# Nanobody design review: an Arm DNA-binding domain-containing protein

A tryptophan on a target helix was the most distinctive residue of this site, ringed in the starting model by side chains from the nanobody's loops and framework. The target was an Arm DNA-binding domain-containing protein from Apibacter adventoris, possibly a single domain of it.

Target sequence: MHSTFKILFYIKKNAIKSNGKAPIMARITLNGEISQFSVKCEIDPAEWNLKAGKANGRSANAIKLNGLLDILYWVLPVRVSHTPLLISI

Starting nanobody: QVQLQESGGGLVQPGGSLRLSCIASGRISSNYIFGWFRQVPGKERTFVSGIIWGDGEAYYVNSVKGRFTISRDRAKNTVYLQMNSLKPEDTAVYYCAASKGFHREMYWGQGTQVTVSS

This is the structural model for those sequences.
């Protein structure tokens, strides 16, 4: 039996807010089971790279957002051990 | 490629403090993330704290929030973990980690032992 684990970051295009920004979501696939949750960040859809699942460019805001997504990628495999972890500032 | 060297571990009484250091060699750009993981024998390595190299934004697991502070010194290529109000359950080998992100190599130090005991 193969253990499979995937993380995808995407934007909710059907939930664009009044400021024109879309919420960013994470989708976790573990052995065929899917979990989704909000990253609690938002971005202008024009700045989002759909294929890469991250912000375009090298602006300070892009570095901050992409850095958060990278840290989440580190943290999320730990949750599969049934240890509830919350990332906080 | 990046090489990491931890230091600052030791034996401390409950309620005590330690400051861990992680010196990075090699080229570090703003998009790198650094972090601390810890491992108790017989268990998997678990995330403790992370920092975005470029802007210094810090992240913590709930069990250490308010007690641990991660920081970096860009001039010294060093990441720190200030550990206050230490508890016996904080006893572990602490590892520094670095990465450019998804699909990129992760770099690890050799670890430094922290023991919190009476």
């Amino acid at each position: 039996m193969h253990s499979t684990f995937k993380i995808l970051f995407y934007i909710k295009k059907n939930a664009i807010k009044s400021n024109g920004k879309a919420p960013i979501m994470a989708r976790i696939t573990l052995n065929g089971e899917i979990s989704q949750f909000s990253v609690k960040c938002e971005i202008d859809p024009a700045e989002w790279n759909l294929k890469a699942g991250k912000a375009n460019g090298r602006s300070a805001n892009a570095i901050k957002l992409n850095g958060l997504l990278d840290i989440l990628y580190w943290v999320l495999p730990v949750r599969v051990s049934h240890t509830p972890l919350l990332i906080s500032i | 490629q990046v090489q990491l060297q931890e230091s600052g571990g030791g034996l401390v009484q409950p309620g005590g403090s330690l400051r861990l250091s992680c010196i990075a060699s090699g080229r570090i750009s703003s998009n790198y993330i650094f972090g601390w993981f810890r491992q108790v024998p017989g268990k998997e390595r678990t995330f403790v704290s992370g920092i975005i190299w470029g802007d210094g934004e810090a992240y913590y697991v709930n069990s250490v929030k308010g007690r641990f502070t991660i920081s970096r010194d860009r001039a010294k290529n060093t990441v720190y973990l200030q550990m206050n109000s230490l508890k016996p359950e904080d006893t572990a080998v602490y590892y520094c980690a670095a990465s450019k992100g998804f699909h990129r190599e992760m770099y690890w130090g050799q670890g430094t032992q922290v023991t919190v005991s009476s």

All structures, and all verdicts on binding, were computed rather than measured. Residues were numbered sequentially along each chain, not by an antibody scheme.

At the start, binder I33, F37, F47, A97, S99 and M106 surrounded that tryptophan, W74. In CDR2, binder I52 lay against target K64 and G67, and binder Y59 against target L68 and I71.

## 1. G54I

Binder G54, in CDR2, had no steady contact with the target. Variant G54I showed essentially no change in predicted affinity. The isoleucine only grazed target I63, probably burying too little surface to matter, and the starting design remained the current lead.

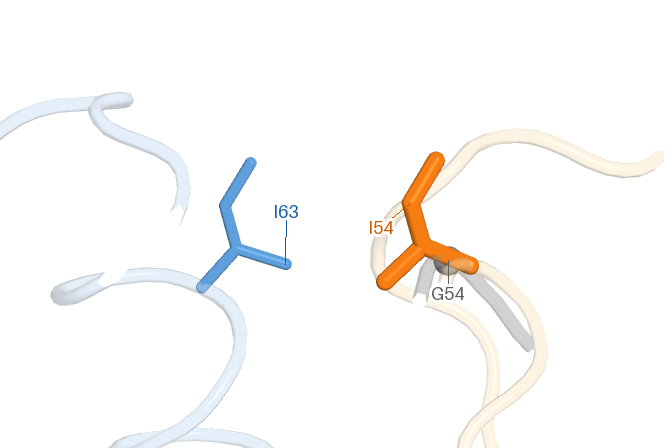
G54I beside target I63, with the old residue in gray, the new one in orange and the target in blue. Dashes in these pictures mark polar contacts in a single prediction; some don't hold up in repeat predictions, and the text doesn't count them.

## 2. F102E

Binder F102, in CDR3, brushed target D70. The predicted outcome for F102E, compared with the current lead, was a loss of binding. The glutamate formed a salt bridge with target K54 and a backbone hydrogen bond to D70. Those bonds may not have repaid the cost of shedding water near another acid in this setting, and the edit was dropped.

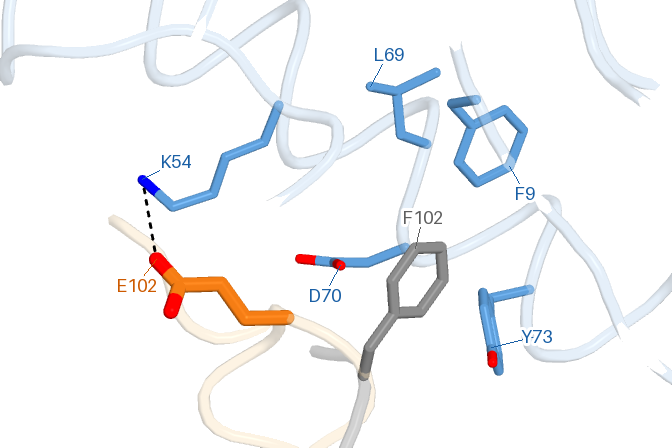
F102E with target F9, K54, L69, D70 and Y73.

## 3. G50R

Binder G50, in CDR2, made only marginal contact with target I71. As far as predicted binding went, G50R was severely detrimental relative to the current lead. The complex could not be modelled reliably, and the edit was discarded. A long, charged side chain probably had no room against this hydrophobic part of the helix.

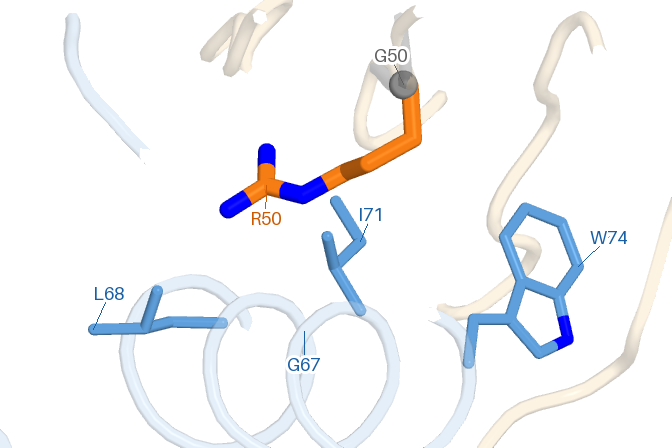
G50R laid onto the earlier design's pose, with target G67, L68, I71 and W74.

## 4. E57D + A97L + G101F

Binder E57, in CDR2, grazed target K64, while in CDR3, A97 rested on target W74 and G101 skimmed target D70. E57D + A97L + G101F sent predicted binding far below the current lead's. No dependable arrangement emerged, and none of the edits was kept. Enlarging two small residues may have crowded the helix, but no single edit could be blamed.

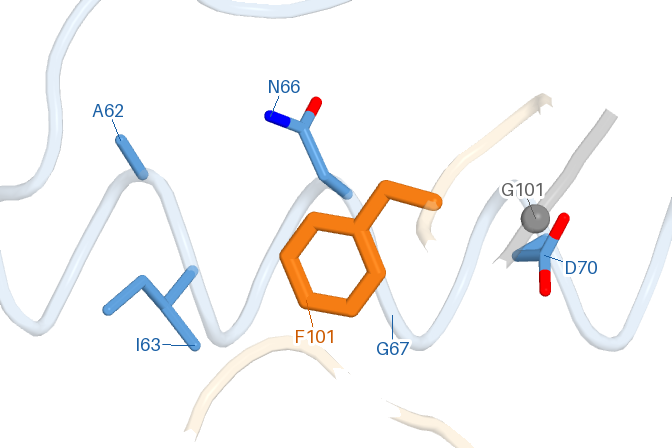
G101F with target A62, I63, N66, G67 and D70.

## 5. G50K

G50K put lysine in place of the binder's CDR2 glycine that lightly touched target I71. In this variant, the predicted interaction was greatly weakened relative to the current lead, and the edit was rejected. As with arginine, the binder's placement was uncertain, again suggesting that bulk, buried charge or both were unwelcome here.

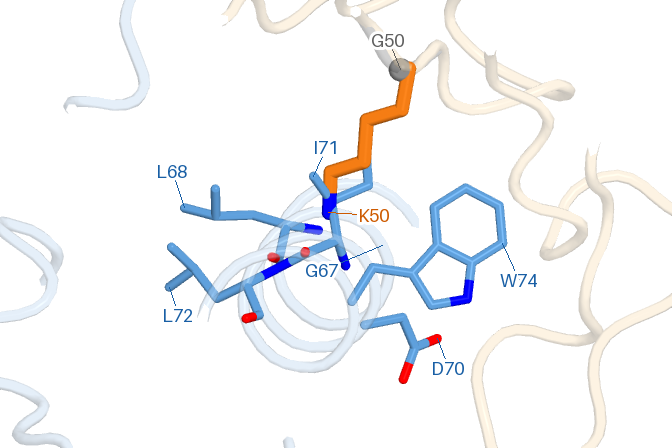
G50K laid onto the earlier design's pose, with target G67, L68, D70, I71, L72 and W74.

## 6. M106E

Binder M106, in CDR3, lay against target W74. Variant M106E showed a gain in predicted affinity and became the current lead.

The glutamate hydrogen-bonded to W74, whose indole NH is a natural partner for a carboxylate. Nearby, binder F102 settled against target D70, while binder H103 bonded to the D70 backbone and leaned on W74. The gain plausibly came from pairing the ring's polar edge, helped by a closer fit of the loop.

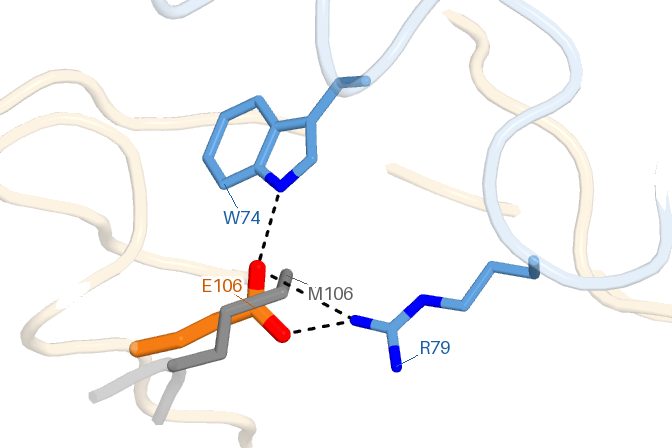
M106E with target W74 and R79.

## 7. G50D + I51T + E106D

Binder G50 and I51, in CDR2, both brushed target I71, and E106, in CDR3, held the hydrogen bond to target W74. The predicted outcome for G50D + I51T + E106D, against the current lead, was a large loss of binding. No trustworthy structure resulted, and the edits were dropped. Burying an acid at binder position 50 or shortening the reach of 106 could each have hurt, but their effects could not be separated from that of I51T.

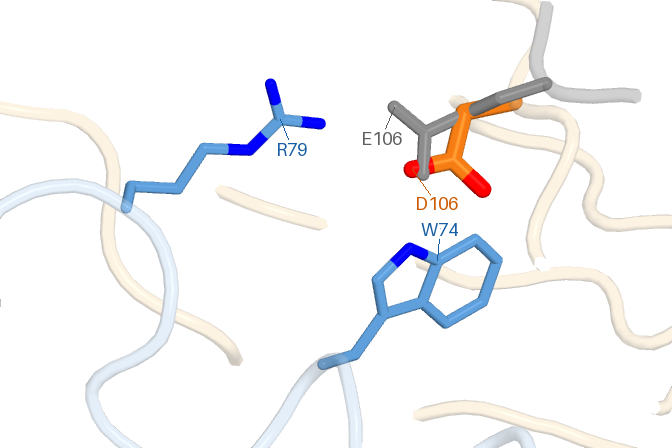
E106D laid onto the earlier design's pose, with target W74 and R79.

## 8. F34T

Binder F34, in CDR1, had only a glancing contact with target W74. For predicted binding, F34T was beneficial, and it joined M106E in the current lead.

The threonine touched W74 just as lightly. Binder H103 lost its contacts with target D70 and W74, and binder R104 approached the like-charged target K54, so the contacts did not explain the gain. Removing a bulky ring may have let neighboring binder residues settle differently.

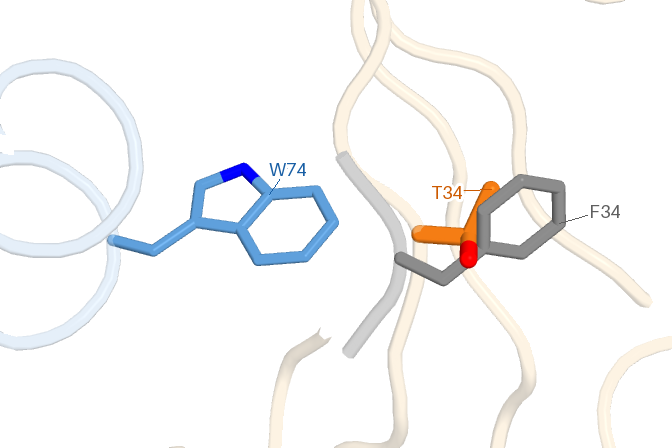
F34T with target W74.

## 9. I33L

Binder I33, in CDR1, nestled among target G67, D70, I71 and W74. With I33L on the binder, predicted binding fell sharply from the current lead's. No reliable binding mode was found, and isoleucine stayed. Leucine has the same size but branches farther from the backbone, so the surface around target G67 probably demanded a particular shape as well as hydrophobicity.

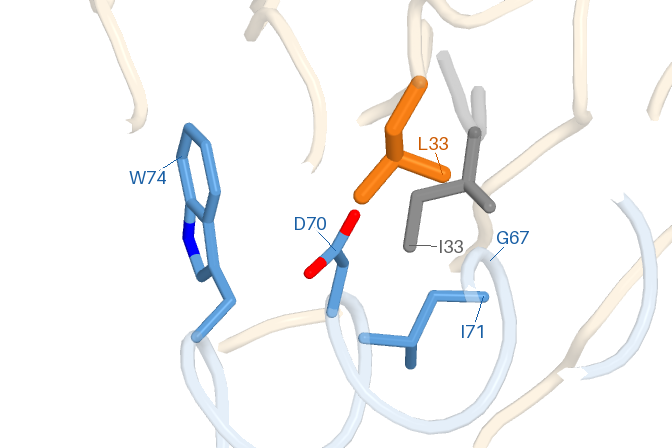
I33L with target G67, D70, I71 and W74.

## 10. I33A

I33A trimmed the same binder isoleucine, seated against target G67, D70, I71 and W74, to a methyl group. In this variant, the predicted interaction was far weaker than in the current lead. The complex was again uncertain, and the edit was discarded. Alanine likely left unfilled the space that isoleucine had fitted.

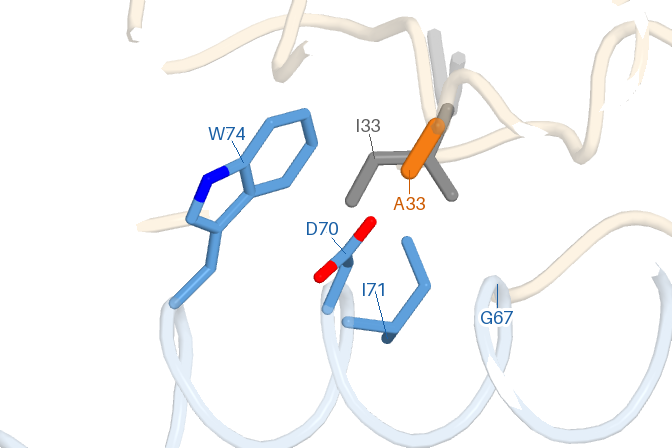
I33A with target G67, D70, I71 and W74.

## 11. T34A

Binder T34, in CDR1, skimmed target W74. Variant T34A showed about the same predicted affinity as the current lead, which kept threonine. Alanine made a similarly faint contact. Since either small residue served, the earlier gain probably came from removing phenylalanine rather than from adding a hydroxyl.

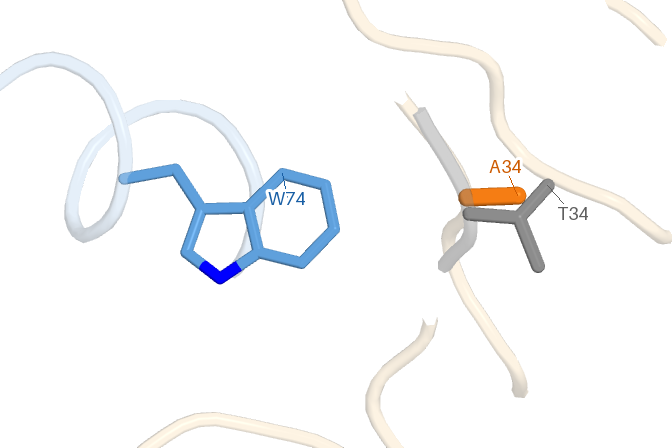
T34A with target W74.

## 12. I33F + F102G + E106D

Binder I33, in CDR1, contacted target G67, D70, I71 and W74. In CDR3, F102 by now lay against target I7, F9 and Y73 with a backbone hydrogen bond to D70, while binder E106 bonded to W74 and formed a salt bridge with target R79.

The predicted outcome for I33F + F102G + E106D, compared with the current lead, was a heavy loss of binding. The binder could not be placed with confidence, and nothing was carried forward. The sensitivity of position 33 made I33F a suspect, although the CDR3 edits could also have contributed.

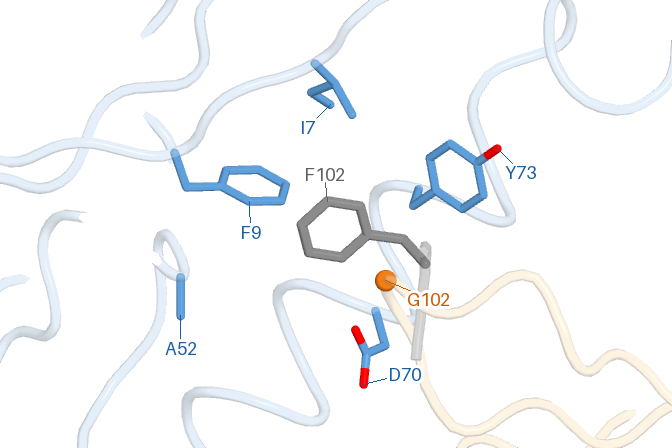
F102G laid onto the earlier design's pose, with target I7, F9, A52, D70 and Y73.

## 13. S30N + G54I + F102E

Binder S30, in CDR1, and G54, in CDR2, each grazed target I63. Binder F102, in CDR3, contacted target I7, F9, Y73 and D70. As far as predicted binding went, S30N + G54I + F102E was beneficial, and all three edits entered the current lead.

N30 now rested on target I63, and I54 on target A60 and I63, while E102 only brushed target K54. Elsewhere, binder I52 reached target I71, binder G101 made a backbone hydrogen bond to target K54, and binder R104 formed a salt bridge with target D70. Fuller coverage of the helix and a rearranged CDR3 may both have helped. Alone in the starting design, G54I had been neutral and F102E harmful, so neither could be credited individually.

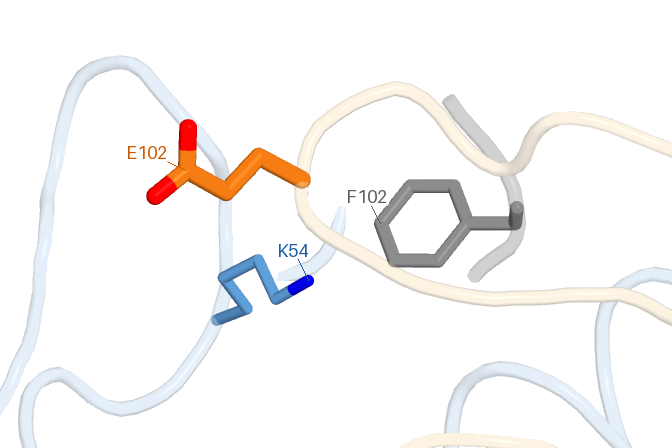
F102E with target K54, the old binder laid onto the new pose.

## 14. E106W

Binder E106, in CDR3, hydrogen-bonded to target W74. E106W took predicted binding far below that of the current lead. No credible complex emerged, and glutamate was retained. Tryptophan's side chain cannot accept that bond as a carboxylate does, and its bulk probably crowded a spot that had accommodated the more flexible methionine.

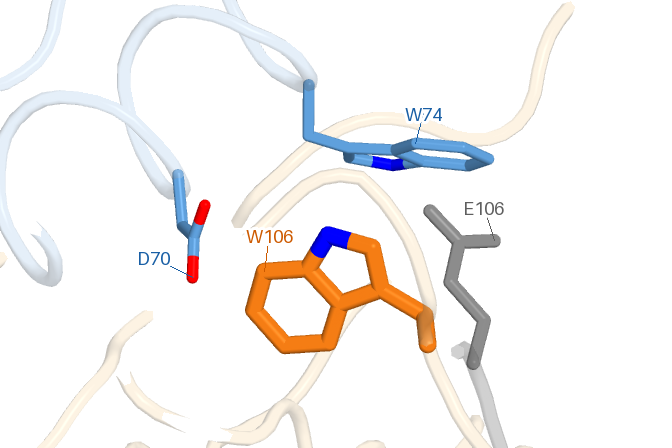
E106W with target D70 and W74.

## 15. N31H + I54V + G101E

Binder N31, in CDR1, skimmed target I63; I54, in CDR2, covered target A60 and I63; and G101, in CDR3, made a backbone hydrogen bond to target K54. In the N31H + I54V + G101E variant, the predicted interaction was weakened, and the current lead stood.

H31 lay against target I63, and V54 against I63 and K64. E101 only brushed target K54 and D70, without the backbone bond. Binder H103 engaged target Y73, W74 and the D70 backbone, but binder R104 lost its D70 salt bridge and Y73 contact. This exchange in CDR3 may have been a poor one, though no edit was isolated.

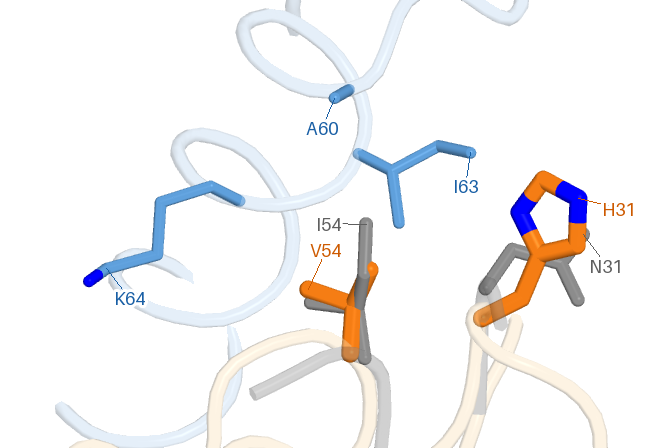
I54V + N31H with target A60, I63 and K64.

## 16. E102Q

Binder E102, in CDR3, lightly touched target K54. The predicted binding outcome for E102Q was a wash, so the current lead kept glutamate.

The glutamine bonded to the backbone of target G53 and leaned on target Y73, and both it and binder G101 made backbone hydrogen bonds to target D70. In return, G101 let go of target K54, and binder R104 lost its D70 salt bridge and Y73 contact. The gains and losses apparently cancelled.

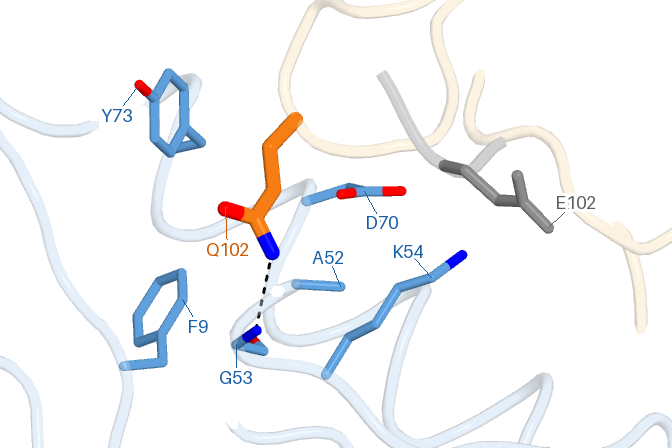
E102Q with target F9, A52, G53, K54, D70 and Y73, the old binder laid onto the new pose.

## 17. I51W

Binder I51, in CDR2, had only marginal contact with target I71. For predicted binding, I51W was strongly detrimental relative to the current lead, and it was rejected.

The tryptophan still scarcely reached I71. Binder I54 gained contact with target K64, but binder I52 lost its packing there and E57 its salt bridge, while binder R104 left target Y73. The large ring probably disturbed CDR2 from within, displacing neighbors that held the target.

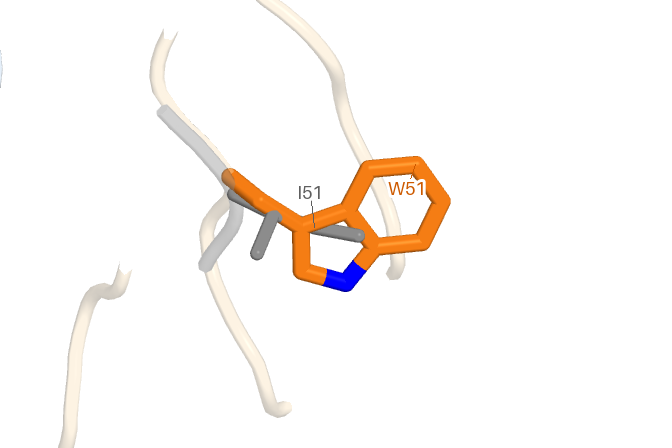
I51W, with no target residue close enough to be drawn.

## 18. N30S

Binder N30, in CDR1, rested on target I63. With N30S restoring the original serine, predicted binding was down against the current lead, and asparagine stayed. Serine only grazed I63, and binder Y59 lost contact with target I89. This reversal isolated one edit of variant 13 and suggested that asparagine's longer reach had contributed to that gain.

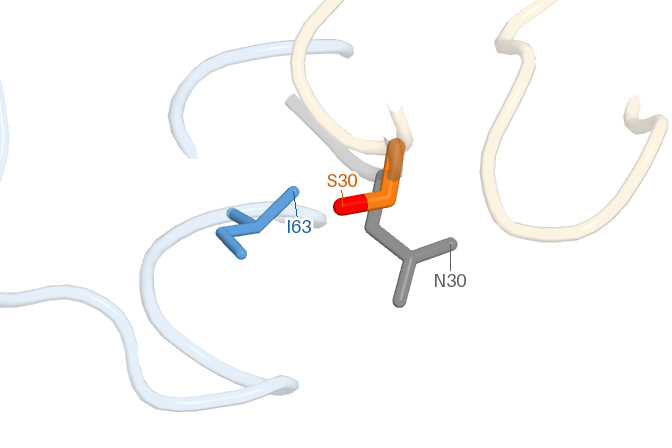
N30S with target I63.

## The resulting design

Variant 13 was the best design overall, carrying S30N + F34T + G54I + F102E + M106E. Its predicted binding was far better than the starting nanobody's, and its interface was modelled with confidence.

Final sequence: QVQLQESGGGLVQPGGSLRLSCIASGRISNNYITGWFRQVPGKERTFVSGIIWIDGEAYYVNSVKGRFTISRDRAKNTVYLQMNSLKPEDTAVYYCAASKGEHREEYWGQGTQVTVSS

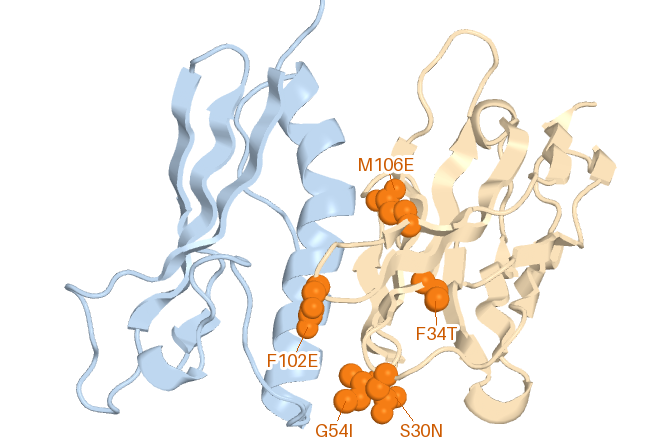
The whole final complex, with the target in pale blue, the binder in pale orange and the side chains that differ from the start as orange spheres.

## What the target wanted from a binder

The predictions favored a close fit around target I71 and W74, with isoleucine at binder position 33 and glycine at 50. Binder F37, F47, A97 and S99 lined the tryptophan, though none was tested alone, and glutamate at 106 supplied its hydrogen-bond partner.

Along the helix, they favored asparagine at binder position 30 against target I63. The best model also had binder I52, I54 and Y59 providing hydrophobic cover, binder D55 and E57 pairing with target K64, and binder R104 pairing with target D70. A small residue, threonine or alanine, suited binder position 34. The choice at 102 appeared to depend on its surroundings, and added polar bonds there did not ensure a gain.

The predictions argued against reshaping or shrinking binder I33, placing large charged residues at 50, and putting tryptophan at 51 or 106. Light contact with the target was no sign that a position was free to change.